Engineering an antibody Fv against a fungal dehydrogenase

The target is 3-hydroxyacyl-CoA dehydrogenase type-2 from Colletotrichum, possibly just one domain of it. Its site is largely helical and mixes polar side chains with hydrophobic patches.

Target sequence: MKIEGRTFIVTGGASGIGRGCVNMVILNGGNAAVIDTNSDLGASAATELGTSMKFLHCDINITQSVTNAIKAAVDWAKEAGKPIGGIITAAGIGHSCVARKLNLLDAERVPCSYEHIETVLNVNLRGTLDPIRQLLPHLASVSPEGRDGERVL

Starting Fv: VH: EVKLVESGGGLVQPGGSLRLACATSGFTFSNYGMSWVRQPPGKALEWLGFIRNKENGYTTEYSASVKGRFTISRDNSQSSLYLQMNTLRAEDSATYYCARMALFLIGVLNYWGQGTLVTVSA VL: DIVMTQSPSSLAVSAGEKVTMNCKSSQSLDDNFYFVMTLAWYQQKPGQSPKLLIYWGKMRASGVPDRFTGSGSGTDFALTISSVQAEDLAVYYCKQSRDLFTFGGGTKLEIK

Numbering is sequential along each chain. Initially, heavy-chain CDR-H3 lies against target Arg19 and the helix bearing Leu41, Ser44, Ala45, Glu48 and Leu49. Light-chain CDR-L1 and CDR-L2 cover the target helix from Arg19 to Leu27.

All structures and binding outcomes here are computed predictions, not measurements. Each mutant is built on and compared with the best design so far, called the template.

1. Heavy-chain F104L/I106D is combined with light-chain Y34D. In CDR-H3, Phe104 rests against target Ala14, Arg19, Ala45 and Leu49, and Ile106 grazes target Arg19. In CDR-L1, Tyr34 contacts target Arg19 and Asn23. The mutations loosen the predicted grip. No reliable pose emerges, perhaps because aromatic packing is lost and charge added, but no single mutation can be blamed.

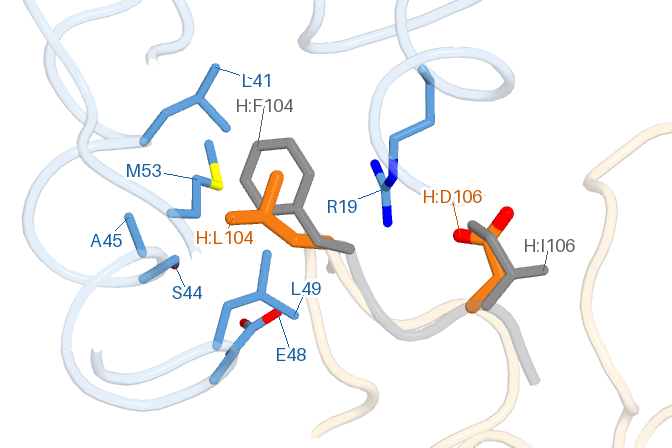
Heavy-chain F104L/I106D near target Arg19, Glu48 and Leu49, with old side chains gray, new ones orange and target residues blue. Throughout, dashed lines are the polar contacts of just the one model drawn; some don't hold up in repeat predictions, and the text doesn't count them.

2. Heavy-chain F104Y adds a hydroxyl to the ring lying between target Arg19, Ala45 and Leu49. The prediction is an improvement, and this mutant becomes the template. The tyrosine hydrogen-bonds to target Asn23 and the Arg19 backbone, and touches Leu41 in place of Ala14. Light-chain Tyr55 and Trp56 also gain contact with target Leu49. The hydroxyl probably anchors the ring to one helix while it packs against the other.

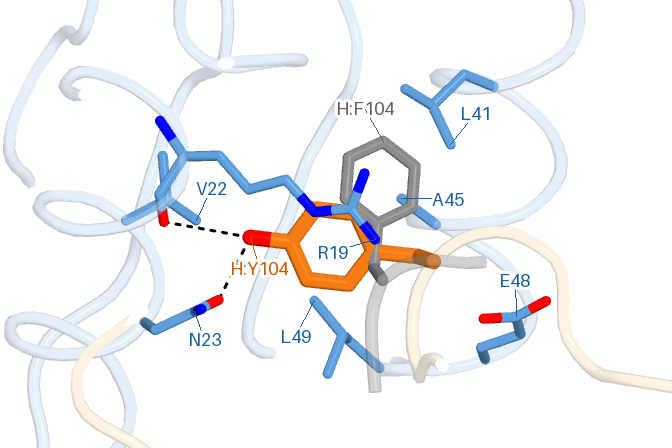
Heavy-chain F104Y among target Arg19, Asn23, Leu41, Ala45 and Leu49.

3. Heavy-chain A102I enlarges a CDR-H3 residue that just brushes target Glu48. If it is applied, binding is expected to fall sharply. The mutant cannot be placed confidently; a branched side chain may crowd the loop where its backbone meets target Glu48.

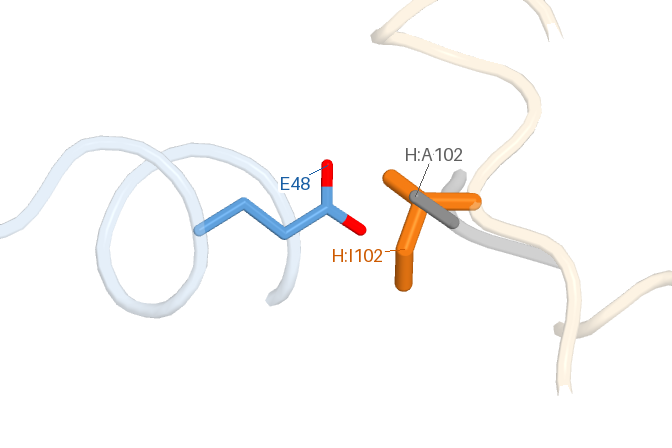
Heavy-chain A102I, laid onto the template's pose, beside target Glu48.

4. Heavy-chain Y104Q accompanies light-chain Y34N/F35Y. Heavy-chain Tyr104 bridges the helices, light-chain Tyr34 leans on target Arg19, and light-chain Phe35 covers target Gly20 and Met24. Against the template, this is predicted to be a far poorer binder. No dependable pose results. Replacing two rings with amides plausibly costs packing, although the three effects cannot be separated.

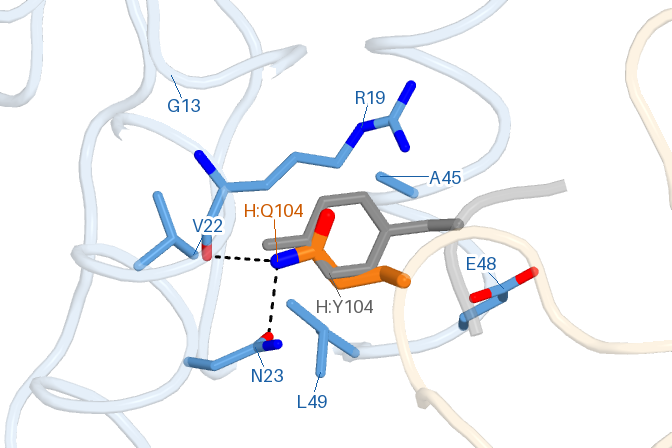
Heavy-chain Y104Q near target Arg19, Asn23, Ala45 and Leu49.

5. Heavy-chain N110S shortens a CDR-H3 residue in marginal contact with target Glu48. Predicted affinity afterward is about the same, and the template stays. Serine makes no lasting contact, suggesting that this position contributes little.

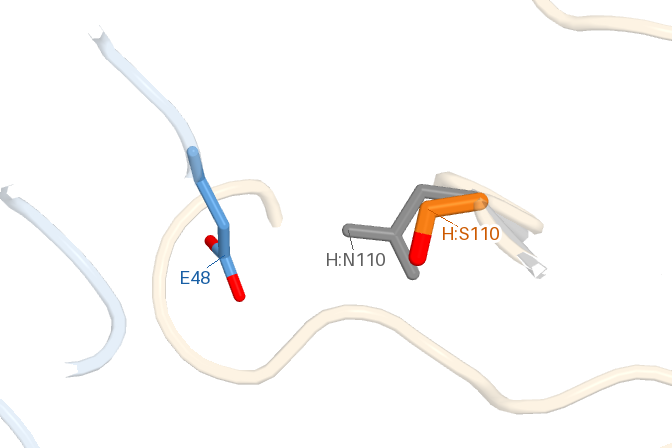
Heavy-chain N110S near target Glu48.

6. Heavy-chain L103A trims a CDR-H3 side chain lying against target Leu41 and Ser44. In silico, affinity improves, and the mutation is carried forward. Alanine gives up that packing but keeps the backbone hydrogen bond to target Glu48. The contacts do not explain the gain; a smaller residue may let the loop settle more comfortably.

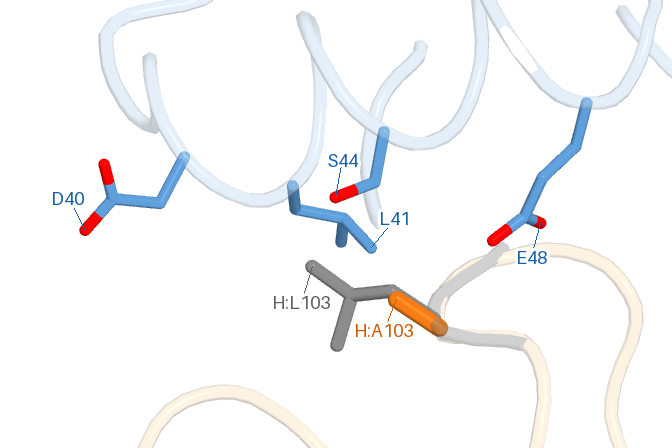
Heavy-chain L103A beside target Leu41, Ser44 and Glu48.

7. The binder is altered by light-chain N32L, at a CDR-L1 position with no persistent target contact. Its modelled grip stays roughly as it was, and the mutation is not kept. The pose shifts, but leucine likewise finds no steady partner.

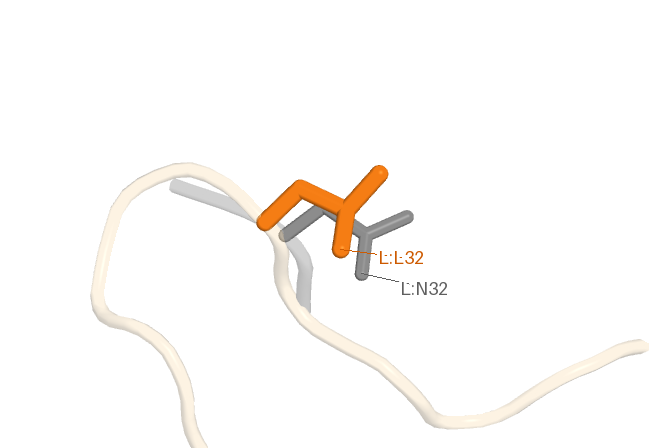
Light-chain N32L, with no target residue close enough to draw.

8. Heavy-chain A103I adds bulk where alanine offers only a backbone hydrogen bond to target Glu48. The prediction is a regression from the template. Isoleucine reaches target Leu41 and Ser44, while heavy-chain Tyr104 loses its contact with that leucine. The added packing may come at the tyrosine's expense.

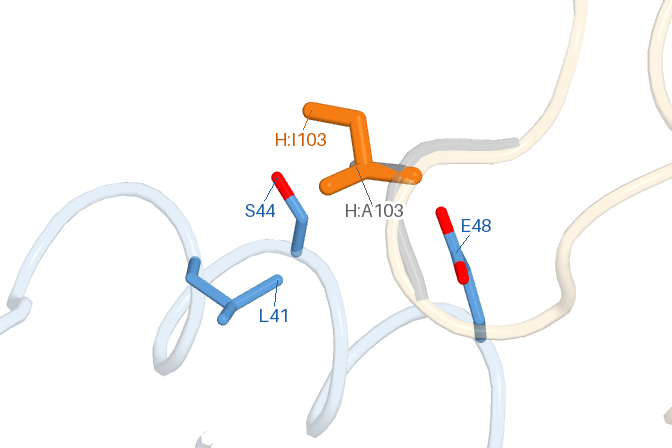
Heavy-chain A103I beside target Leu41, Ser44 and Glu48.

9. Light-chain F35G removes the CDR-L1 ring covering target Gly20 and Met24. With this mutation, predicted binding drops steeply, and no convincing pose remains. The target's glycine leaves an exposed stretch of helix that probably suits a flat ring. A glycine in the binder cannot cover it and may also slacken the loop.

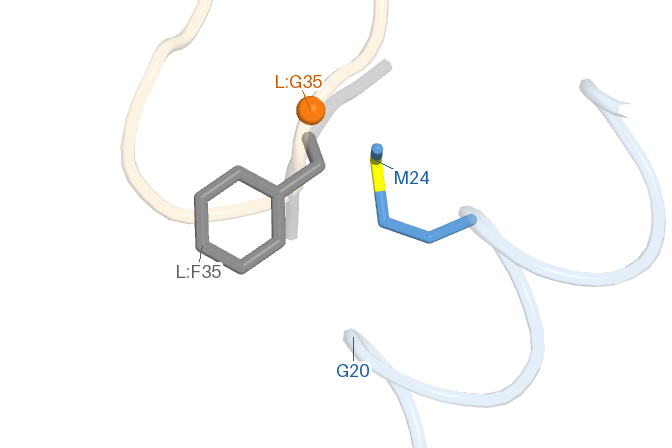
Light-chain F35G opposite target Gly20 and Met24.

10. Heavy-chain Y104L/L105I/I106L changes consecutive CDR-H3 residues: the bridging tyrosine, a leucine against target Glu48 and Leu49, and an isoleucine against target Arg19. The combination is predicted to leave a much poorer binder. Its placement is uncertain. Loss of the tyrosine's ring and hydroxyl is a likely cause, though not isolated here.

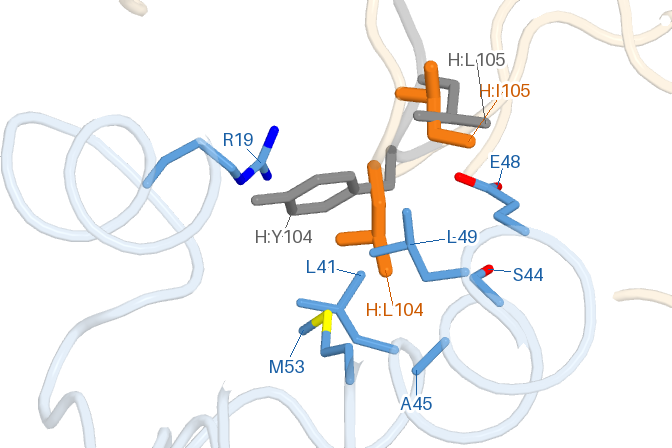
Heavy-chain Y104L/L105I near target Arg19, Glu48 and Leu49.

11. Heavy-chain Y104F removes only the hydroxyl, which hydrogen-bonds to target Asn23 and the Arg19 backbone. Computed affinity after this reversion is greatly reduced, and no trustworthy pose is found. Together with mutant 2, this suggests that the ring needs its polar anchor to sit well.

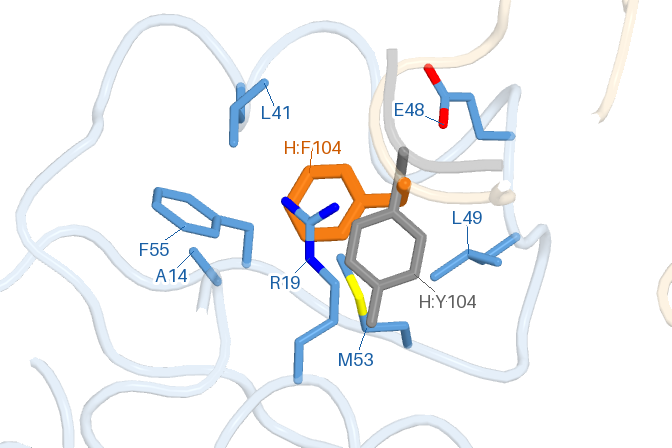
Heavy-chain Y104F near target Ala14, Arg19, Leu41 and Leu49.

12. Heavy-chain N31D/A103L joins light-chain Y34F. The original residues respectively graze target Asp40 from CDR-H1, hydrogen-bond through the backbone to target Glu48, and contact target Arg19 and Asn23. In silico, affinity declines markedly, leaving no reliable pose. Restoring leucine undoes an earlier gain, and aspartate may repel target Asp40, but each mutation's share is unknown.

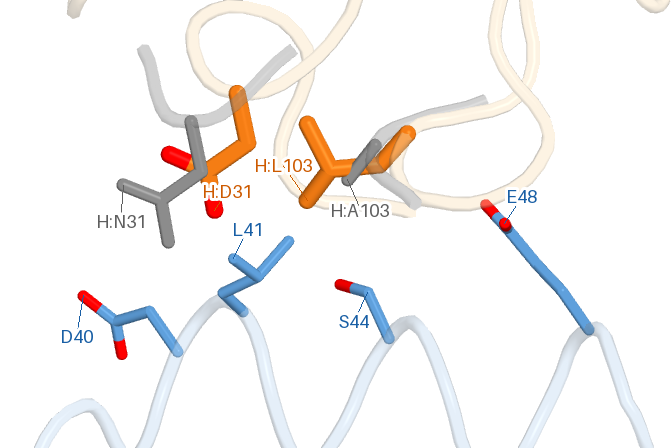
Heavy-chain N31D/A103L near target Asp40, Leu41, Ser44 and Glu48.

13. The binder is altered by heavy-chain N31D/Y104F and light-chain F35E, affecting the asparagine near target Asp40, the bridging tyrosine, and the ring over target Gly20 and Met24. Its predicted grip is greatly loosened, and new contacts cannot be assigned. Hydroxyl loss is already unfavorable alone, and glutamate seems ill suited to a nonpolar patch.

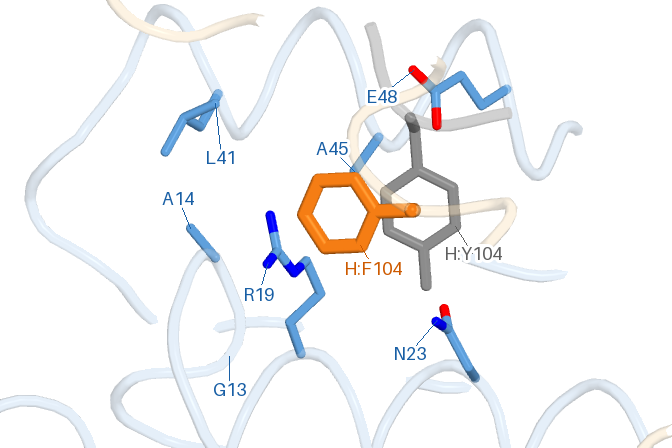
Heavy-chain Y104F near target Arg19, Asn23, Leu41 and Ala45.

14. Light-chain F35L/Y55F/K58Y changes the ring over target Gly20 and Met24, a framework tyrosine against target Leu49, and a CDR-L2 lysine against target Leu27. The computed result is a step back from the template. All those contacts persist, light-chain Tyr58 adds a hydrogen bond to the target Leu27 backbone, and light-chain Phe33 reaches target Gly16. The contacts therefore leave the decline unexplained, though leucine may cover its patch less well than a ring.

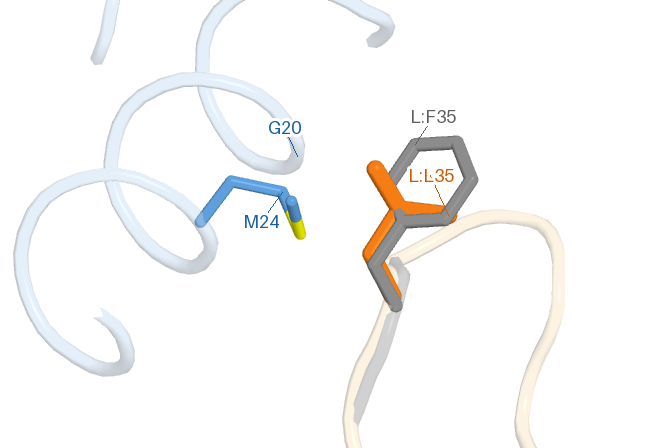
Light-chain F35L opposite target Gly20 and Met24.

15. Heavy-chain A103R introduces a long, charged side chain where alanine bonds to target Glu48 through its backbone alone. If it is applied, binding is expected to go down. Arginine lies along target Asp40, Leu41 and Ser44, hydrogen-bonding to Ser44 and the Asp40 backbone, but heavy-chain Tyr104 again loses target Leu41. Leucine here preserves that contact yet also trails alanine, so bulk itself seems the common problem.

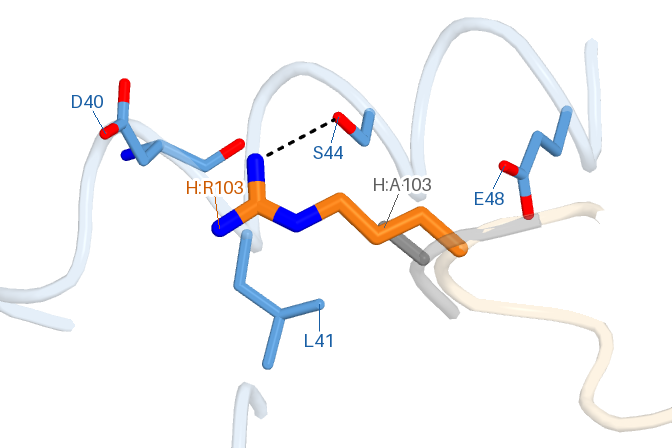
Heavy-chain A103R beside target Asp40, Leu41, Ser44 and Glu48.

16. Heavy-chain L105I is combined with light-chain F33Q/G57A. The leucine rests against target Glu48 and Leu49, whereas the light-chain residues, in CDR-L1 and CDR-L2, make no consistent target contact. In silico, affinity improves over the template, and all three mutations are kept. Isoleucine preserves the packing and the backbone hydrogen bond to target Glu48, and the other two still lack steady contacts. Nothing in these contacts explains the gain or singles out one mutation.

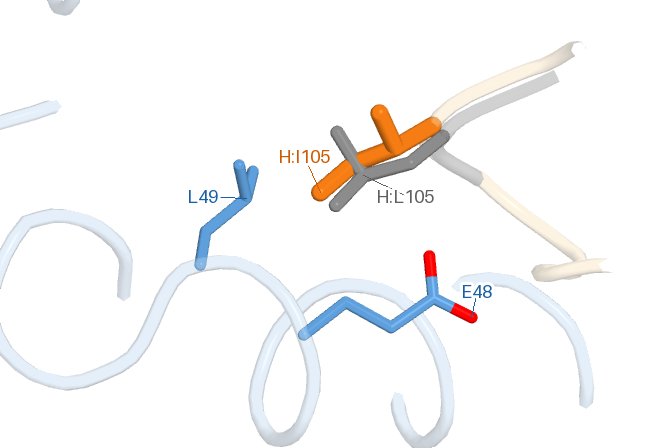
Heavy-chain L105I against target Glu48 and Leu49.

The best design overall is mutant 16, carrying heavy-chain L103A/F104Y/L105I and light-chain F33Q/G57A. It is predicted to bind far better than the starting Fv, with moderate confidence in the modelled interface.

Final Fv: VH: EVKLVESGGGLVQPGGSLRLACATSGFTFSNYGMSWVRQPPGKALEWLGFIRNKENGYTTEYSASVKGRFTISRDNSQSSLYLQMNTLRAEDSATYYCARMAAYIIGVLNYWGQGTLVTVSA VL: DIVMTQSPSSLAVSAGEKVTMNCKSSQSLDDNQYFVMTLAWYQQKPGQSPKLLIYWAKMRASGVPDRFTGSGSGTDFALTISSVQAEDLAVYYCKQSRDLFTFGGGTKLEIK

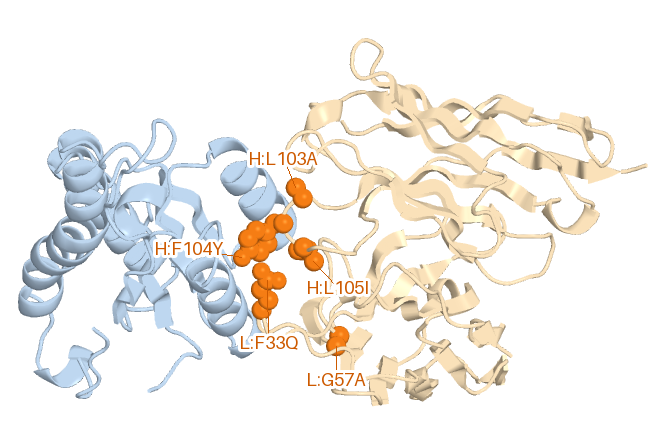
The final complex, with the target pale blue, the binder pale orange and side chains that differ from the start as orange spheres.

Against this target, the predictions favor tyrosine at heavy-chain 104, where it packs between the helices and hydrogen-bonds to target Asn23 and the Arg19 backbone. They favor small alanines at heavy-chain 102 and 103, with the backbone of heavy-chain 103 to 105 engaging target Glu48 and an aliphatic residue at heavy-chain 105 meeting target Leu49. They also favor light-chain Phe35 over target Gly20 and Met24. Light-chain Tyr34, Tyr55 and Trp56 supply further aromatic packing, although none is tested alone.

The changes to avoid are removing the ring or hydroxyl at heavy-chain 104, stripping the side chain from light-chain 35, and adding bulk at heavy-chain 102 or 103, even when the larger residue makes more contacts.